The binder covers a mostly helical, greasy face of the target, a bacterial DUF4442 domain-containing protein. Tryptophans, phenylalanines and leucines make up much of this face, with basic residues scattered among them. The binder is a minibinder of 83 residues. Every structure here is computed, and so is every verdict on binding: each rests on a predicted interface score, not on a measurement.

Target sequence: MKQVLWKKTLLLWFFAWRKIPVIFFIHPRVLELNANRCEILIPFRNRVKNHVRSMYFGALAVGADLAGGLIAMEAIARSRKKVNLLFKDIQGDFLRRVEGDAVFSCEDGPLIQEMLAETLANGQRVNNPVTILVKTPKISGDDIVARFVLTLSLKTINGKKSNRLERL

Starting design: DEIYKVNSDNLLIFYDKKKDEYVIMAVVVDKDDEPLGFTIIPAKGKKQYKKALKKYKKFLNKYIKKYKDDPELVKKIKEMLKV

The two are predicted to dock like this:
């Protein structure tokens, strides 16, 4: 479908390799990452399959986490402020079994920018749901095969600069 | 922590000034953008970094040799040798 953004993918793999090895193990690929949206590809390989030959739900959760989280991490890095980022909860709806390369998309970049601006302005913890849609383009085209809603939580920490390696 | 990048879509070199540590990270991809292989080579200090660059070039030469019958791929890999 889209070409892999290998520079951004290597930055993600470096961060994961050093900080979150389970993400590196999955070898996620960045297809799109900008202020508004993110698309992550998880290749359908044995390392991410469950016992019934579909994508393991933990890999699906990682894909969802990345699609929403990378927008937020990049926004925080660009702000040059120190901001705690976490997901407080996750809900997933599995509409069809994921049996091919999976594309995770999040279009909540504008909401995430508003959340960041709010916590930087008032110092308060800001929580909002972000939505990730999952497709298997080679199997089911544009059909949504899973949907995740994660509660993104941002809180500024006295304005220190980010030291993260995911500046893009 | 500082990042030291080489200007290539398929090669990143990271440098942490405080720890005096380098990491060479690269991927070789085919015409369909599928990875043929990748390497991550950490190095502590400039002396080890020079050795890491030699390992990186050996990694690339392996693919130049393996895919010698694909001149466009070989050309792309040879550009990555210019570090």
């Amino acid at each position: 479908m889209k070409q892999v953004l290998w520079k951004k993918t290597l930055l993600l793999w470096f961060f994961a390799w050093r900080k979150i090895p389970v993400i590196f193990f999955i070898h996620p690929r960045v297809l799109e990452l900008n202020a508004n949206r993110c698309e992550i590809l998880i290749p359908f390989r044995n390392r991410v399959k469950n016992h019934v030959r579909s994508m393991y739900f933990g890999a699906l959760a990682v894909g969802a986490d990345l699609a929403g989280g990378l927008i937020a991490m990049e926004a925080i890095a660009r702000s040059r402020k120190k901001v705690n980022l976490l997901f407080k909860d996750i809900q997933g709806d599995f509409l069809r079994r994921v049996e091919g390369d999976a594309v995770f998309s999040c279009e909540d970049g504008p909401l995430i920018q508003e959340m960041l601006a709010e916590t930087l302005a008032n110092g308060q913890r800001v929580n909002n749901p972000v939505t990730i849609l999952v497709k298997t383009p080679k199997i089911s085209g544009d059909d949504i095969v899973a949907r995740f809603v994660l509660t993104l939580s941002l809180k500024t920490i006295n304005g220190k600069k980010s030291n993260r390696l995911e500046r893009l | 922590d500082e990042i030291y990048k080489v200007n290539s879509d398929n090669l990143l070199i990271f440098y942490d000034k405080k720890k005096d540590e380098y990491v060479i990270m690269a991927v070789v991809v085919d015409k369909d953008d599928e990875p043929l292989g990748f390497t991550i080579i950490p190095a502590k200090g400039k002396k080890q970094y020079k050795k890491a660059l030699k390992k990186y070039k050996k990694f690339l030469n392996k693919y130049i040799k393996k895919y010698k019958d694909d001149p466009e791929l070989v050309k792309k890999i040879k550009e990555m040798l210019k570090v």

Each variant is compared with the parent, meaning the best design so far. A variant that comes out ahead becomes the next parent.

## Variant 1: Ser8 to Arg

The edit replaces Ser8, on the binder's first strand, with Arg. The variant comes out behind in the prediction, so the starting design stays the parent. Neither version has a reliably modelled position on the target, so there are no contacts to compare. Arginine adds positive charge, which may be unwelcome near a partly basic surface.

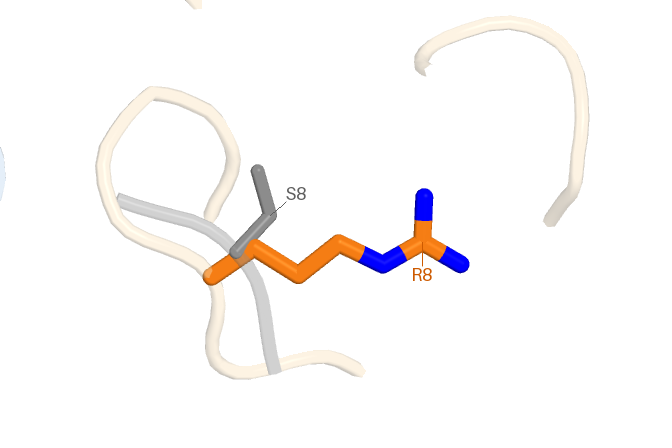
Close-up of Ser8 to Arg, with the old side chain in gray and the new one in orange; no target residue (blue) is close enough to be drawn. Here and below, any dashes link polar atoms that lie close in one sampled model; the text goes by what most predictions agree on, which may be fewer bonds.

## Variant 2: Asn10 to Gln, Pro35 to Leu

Both edits fall in binder loops. Together they are predicted to bind more tightly than the parent, and both are carried forward. The parent has no dependable pose, so its old contacts are unknown. In the new model, Gln10 lightly meets the target's Leu10, while Leu35 grazes the target's Trp6, Trp13 and Arg29. Leucine's greasy side chain plausibly suits the two tryptophans, but the pair of edits doesn't show which one matters.

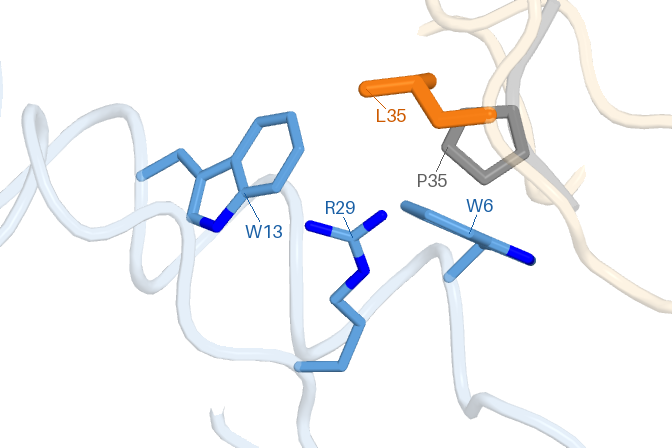
Close-up of Pro35 to Leu, with the target's Trp6, Trp13 and Arg29.

## Variant 3: Leu35 to Pro

This edit puts proline back at loop position 35 and leaves Gln10 in place. The variant is predicted to bind more weakly, and the parent keeps Leu35. The contacts don't explain the result. Pro35 packs against the target's Trp6 and Arg29, the binder's Glu34 gains a salt bridge with Arg29, and the binder's Phe38 now packs on Trp13. What the comparison does show is that, with Gln10 present, leucine is favored over proline here.

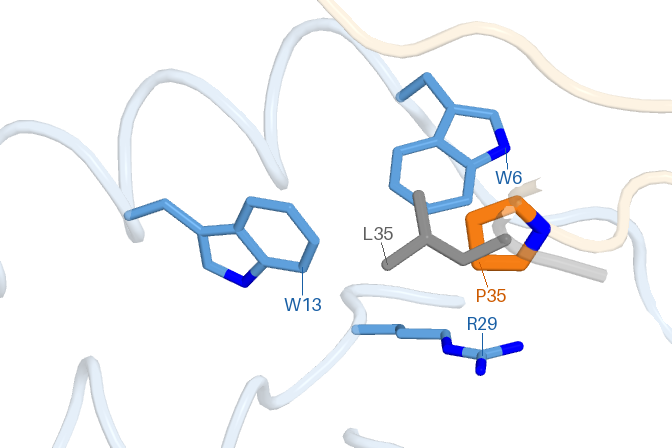
Close-up of Leu35 to Pro, with the target's Trp6, Trp13 and Arg29.

## Variant 4: Pro42 to Leu

Pro42 sits on the binder's fourth strand, and the edit makes it leucine. The variant falls far behind in the prediction and is dropped. In the parent, Pro42 makes only slight contact with the target's Trp17; with Leu42, the model no longer places the binder reliably. Both residues are nonpolar, so lost greasiness is not an obvious cause, and so small a contact doesn't account for so large a drop.

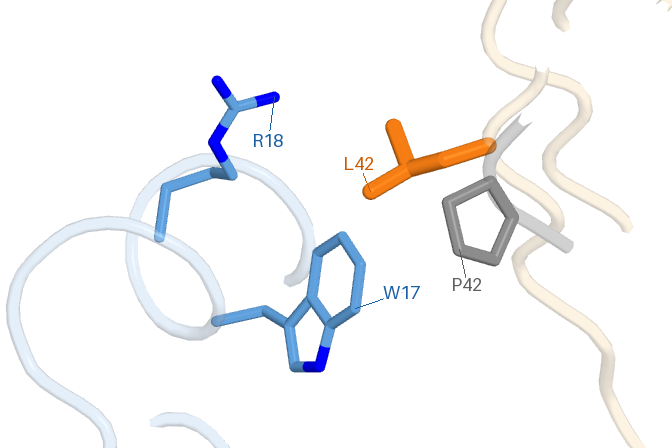
Close-up of Pro42 to Leu, with the target's Trp17 and Arg18.

## Variant 5: Asp9 to Asn, Val23 to Pro, Glu34 to Trp

Two of these edits are in loops; Val23 is on the third strand. The variant is predicted to bind far more weakly, and the parent stays. In the parent, Asp9 shares a backbone-to-backbone hydrogen bond with the target's Lys7, Val23 packs on the target's Phe14 and Trp17, and Glu34 forms a salt bridge with Arg45. No trustworthy pose remains afterward. Tryptophan carries no charge to pair with Arg45, which may contribute, but the three effects can't be separated.

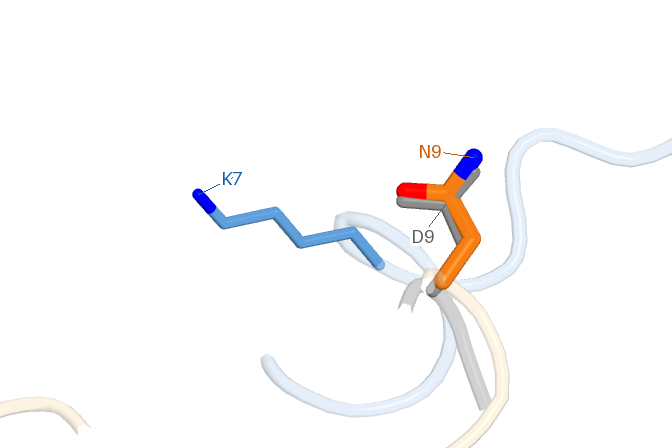
Close-up of Asp9 to Asn, with the target's Lys7.

## Variant 6: Met25 to Val

Met25 lies on the third strand, and here it becomes valine. The variant comes out behind, and methionine is kept. Met25 packs among the target's Leu10, Trp13 and Phe14, whereas the model with Val25 gives no dependable contacts. Valine is shorter, so it probably fills less of the space between these large side chains.

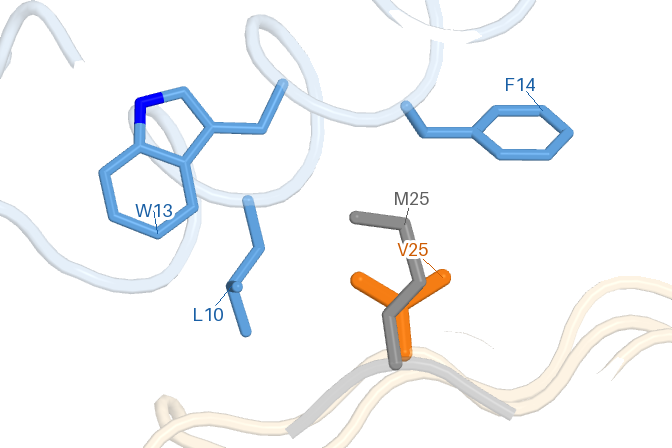
Close-up of Met25 to Val, with the target's Leu10, Trp13 and Phe14.

## Variant 7: Lys5 to Ala, Lys68 to Pro

Lys5 is on the first strand and Lys68 is in a loop far along the chain. The prediction barely moves, and neither edit is carried forward. Neither lysine has a steady contact with the target, and neither replacement gains one. That fits the flat result, though two opposing effects could also cancel.

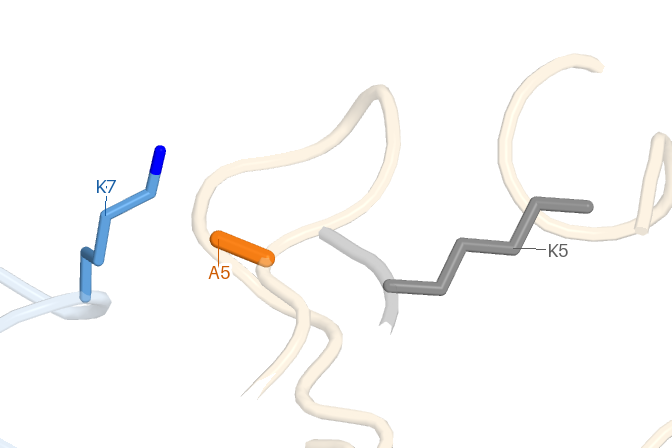
Close-up of Lys5 to Ala, with the target's Lys7 and the old binder laid onto the new pose.

## Variant 8: Asp1 to Trp, Met25 to Tyr, Val29 to Ala

The edits touch the binder's first residue and two positions on its third strand. The variant lands far behind the parent, which stands. Before the edits, Asp1 packs on the target's Phe14 and forms a salt bridge with Arg18, Met25 packs on Leu10, Trp13 and Phe14, and Val29 packs on Trp6. None of these contacts can be read with confidence afterward. The loss of Asp1's negative charge beside Arg18 is one likely cost among several.

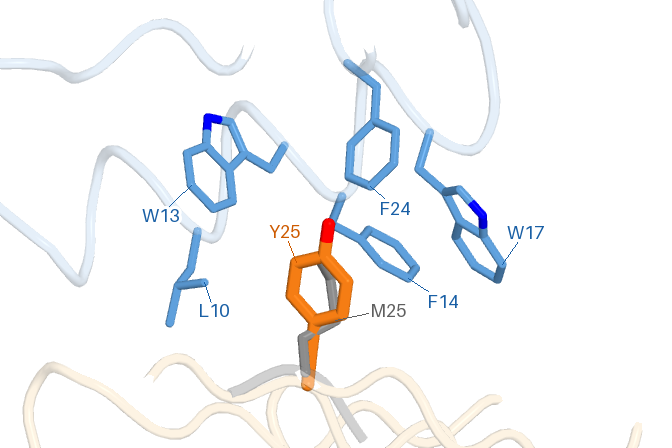
Close-up of Met25 to Tyr, with the target's Leu10, Trp13, Phe14, Trp17 and Phe24.

## Variant 9: Leu35 to Gln

Loop position 35 changes again, this time to glutamine. The variant is predicted to bind more weakly, so Leu35 remains. Leucine lightly touches the target's Trp6, Trp13 and Arg29; glutamine lightly touches Trp13, His27 and Arg29, giving up Trp6. Elsewhere, the binder's Val23 loses its packing on Trp17. A polar side chain is probably a poorer partner for the tryptophans.

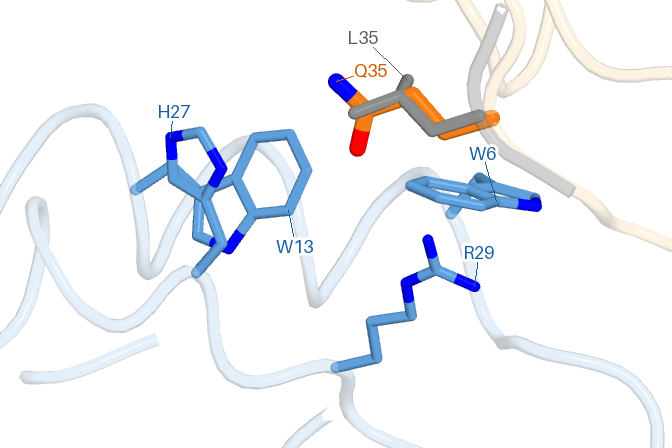
Close-up of Leu35 to Gln, with the target's Trp6, Trp13, His27 and Arg29.

## Variant 10: Glu21 to Trp

Glu21, on the third strand, becomes tryptophan. The variant comes out behind in the prediction and is set aside. Neither side chain has a steady contact with the target. The one listed change is that the binder's Lys19 no longer sits close to the target's Arg18, a relief of like charges that should help if anything. The contacts therefore leave the loss unexplained.

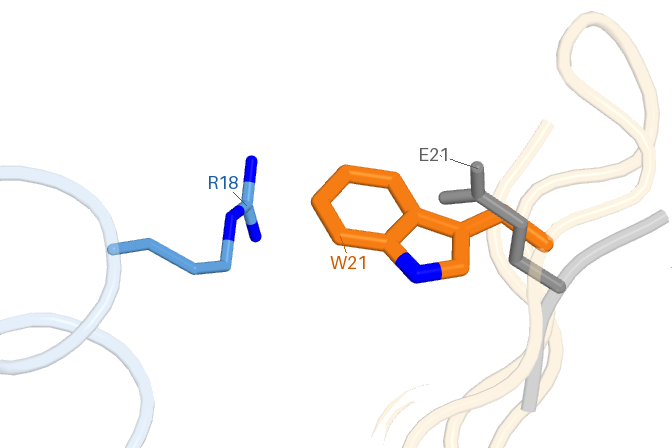
Close-up of Glu21 to Trp, with the target's Arg18.

## Variant 11: Val23 to Ala, Met25 to Leu

Both edits are on the third strand. The pair is predicted to bind more weakly, and the parent is unchanged. Val23 starts out packed on the target's Phe14 and Trp17, and Met25 on Leu10, Trp13 and Phe14; the new model supports neither set of contacts. Alanine offers less greasy surface than valine, a plausible part of the loss, but the share due to each edit is unknown.

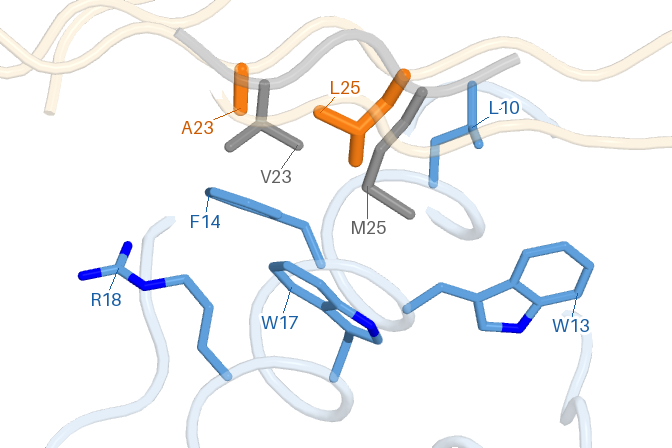
Close-up of Val23 to Ala and Met25 to Leu, with the target's Leu10, Trp13, Phe14, Trp17 and Arg18.

## Variant 12: Leu12 to Pro

Leu12, on the second strand, becomes proline. The variant is predicted to bind far more weakly, so leucine stays. Leu12 packs against the target's Leu10 and Leu11, a greasy match. With Pro12 the pose is no longer reliable. Proline's smaller side chain probably covers those leucines less well.

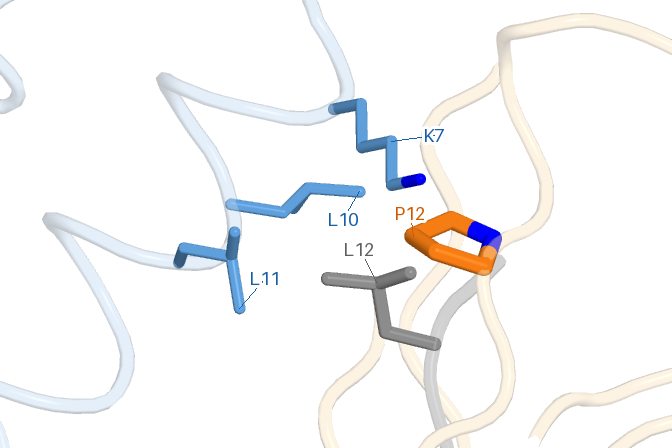
Close-up of Leu12 to Pro, with the target's Lys7, Leu10 and Leu11.

## Variant 13: Phe14 to Met, Glu34 to Tyr, Ile40 to Phe

These edits sit on the second strand, in a loop and on the fourth strand. The variant drops far behind the parent, which is kept. The binder's Phe14 had packed on the target's Leu11 and Phe14, Glu34 had paired with Arg45, and Ile40 had packed on Trp17 and Phe24. No confident contacts replace them. Neutral tyrosine can't keep the salt bridge, a likely cost, but the trial doesn't separate the three edits.

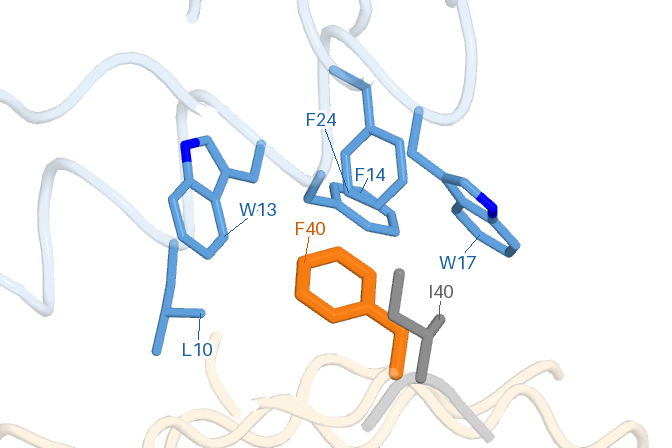
Close-up of Ile40 to Phe, with the target's Leu10, Trp13, Phe14, Trp17 and Phe24.

## Variant 14: Asp9 to Tyr, Val23 to Asn, Met25 to Trp

One loop position and two third-strand positions change. The variant is predicted to bind far more weakly and goes no further. The parent has Asp9's backbone hydrogen bond with the target's Lys7, Val23's packing on Phe14 and Trp17, and Met25's on Leu10, Trp13 and Phe14. The new model is too uncertain to show any of them. Polar asparagine is probably a poor match for the aromatic rings Val23 covers, though the blame may be shared.

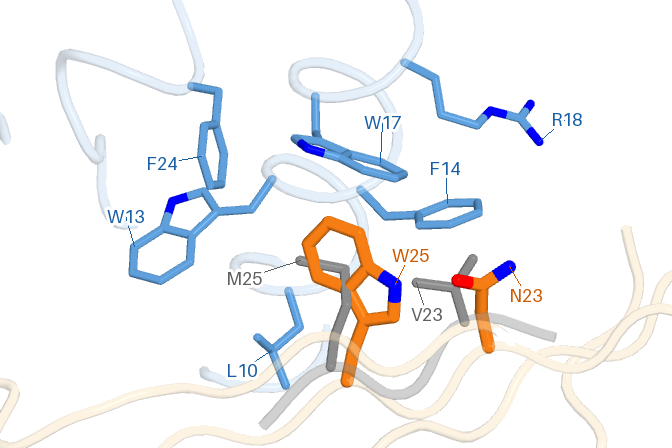
Close-up of Val23 to Asn and Met25 to Trp, with the target's Leu10, Trp13, Phe14, Trp17, Arg18 and Phe24.

## Variant 15: Phe14 to Leu, Glu21 to Leu

The edits are on the second and third strands. Again the variant comes out far behind, and the parent stays. The binder's Phe14 packs on the target's Leu11 and Phe14, while Glu21 has no steady contact to lose. Leucine lacks an aromatic ring to set against the target's Phe14, which may matter, but Glu21's part remains open.

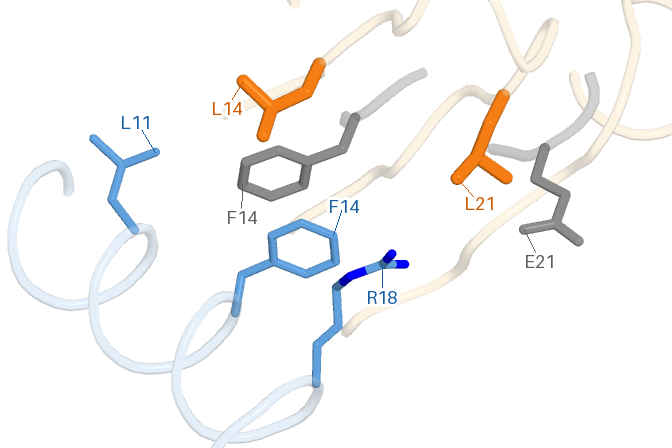
Close-up of Phe14 to Leu and Glu21 to Leu, with the target's Leu11, Phe14 and Arg18.

## Variant 16: Glu2 to Ile, Ser8 to Arg, Asp32 to Asn

Two edits are on the first strand and one is in a loop. The variant comes out ahead, and all three are carried forward. Ile2 and Asn32, like the residues they replace, have no steady contact; Arg8 just reaches the target's Lys7. Elsewhere the binder's Asn7 gains a hydrogen bond to Lys7, Glu21 a salt bridge with Arg18, and Leu35 packing on Trp6. Against that, Val23 loses Trp17, Met25 loses Trp13 and Asp33 loses Val4. This mixed exchange doesn't clearly explain the gain, and no single edit earns the credit.

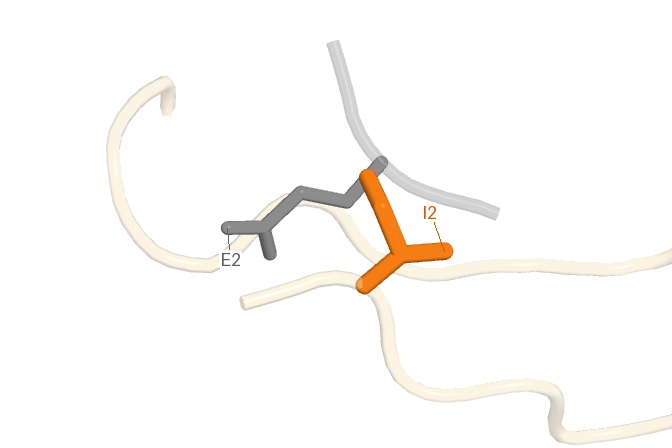
Close-up of Glu2 to Ile; no target residue is close enough to be drawn.

## Variant 17: Phe38 to His

Phe38, on the fourth strand, becomes histidine. The variant is predicted to bind far more tightly and becomes the new parent. Phenylalanine packs on the target's Trp13, Phe24 and His27; histidine keeps Trp13 and His27. Elsewhere, the binder's Ile2 now packs on Phe14, Tyr4 on Leu11, and Asp9 forms a salt bridge with Lys7. Glu21 loses its salt bridge with Arg18, and Leu35 and Ile40 lose packing on Trp13. Histidine is aromatic but more polar, which may suit this mixed spot; the size of the gain goes beyond what the local contacts explain.

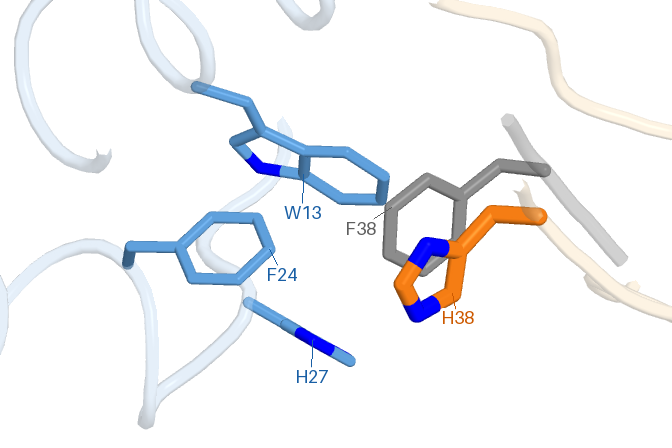
Close-up of Phe38 to His, with the target's Trp13, Phe24 and His27.

## Variant 18: Leu35 to Tyr

Loop position 35 now takes tyrosine. The variant is level with the parent in the prediction, and Leu35 is retained. Leucine packs on the target's Trp6 and Arg29; tyrosine packs on both and adds Trp13. The binder's Glu21 regains Arg18, Met25 gains Leu11 and Ile40 regains Trp13, but Ile2 loses Phe14, Tyr4 loses Leu11 and Leu12 loses Leu10. These gains and losses plausibly offset each other.

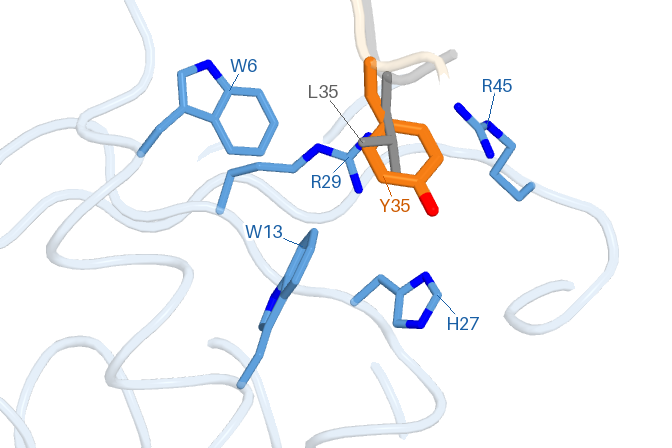
Close-up of Leu35 to Tyr, with the target's Trp6, Trp13, His27, Arg29 and Arg45.

## The best design

The best design overall is the parent from variant 17. It carries Glu2 to Ile, Ser8 to Arg, Asn10 to Gln, Asp32 to Asn, Pro35 to Leu and Phe38 to His, and is predicted to bind far more tightly than the starting design.

Final sequence: DIIYKVNRDQLLIFYDKKKDEYVIMAVVVDKNDELLGHTIIPAKGKKQYKKALKKYKKFLNKYIKKYKDDPELVKKIKEMLKV

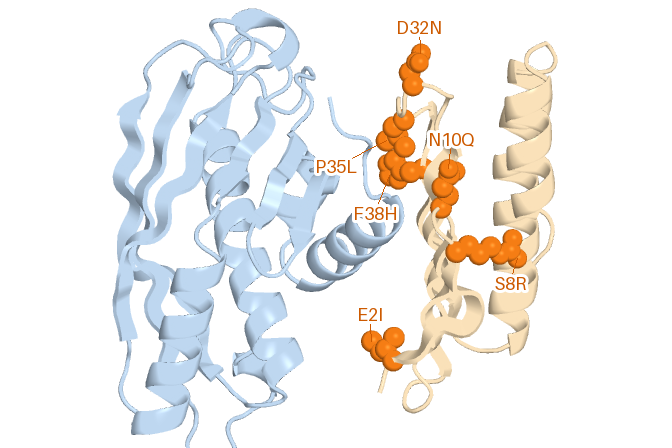
The whole final complex, with the target in pale blue, the binder in pale orange and the side chains that differ from the start as orange spheres.

## What this target wants from a binder

The predictions favor a greasy sheet surface against the target's helices. Binder residues Leu12, Phe14, Val23, Met25, Val27, Val29 and Ile40 carry most of it, packing among Trp6, Leu10, Leu11, Trp13, Phe14, Trp17 and Phe24. Leu12 to Pro and Met25 to Val each lose ground alone. Changes at Phe14, Val23, Val29 and Ile40 appear only in losing combinations, so their separate costs are uncertain. Val27 is untested.

At the edges, acidic side chains suit the basic residues: Asp9 faces Lys7 and Glu34 faces Arg45. Replacing either accompanies large predicted losses, always alongside other edits. Asp33, also untested, hydrogen-bonds to Trp6 and to the backbone of Val4.

Position 35 favors leucine or tyrosine over proline or glutamine. Position 38 favors histidine over phenylalanine, and Pro42 is best left alone, since leucine there costs a great deal. Arg8 lags on its own in the starting design yet belongs to a winning trio later, so its value seems to depend on its surroundings.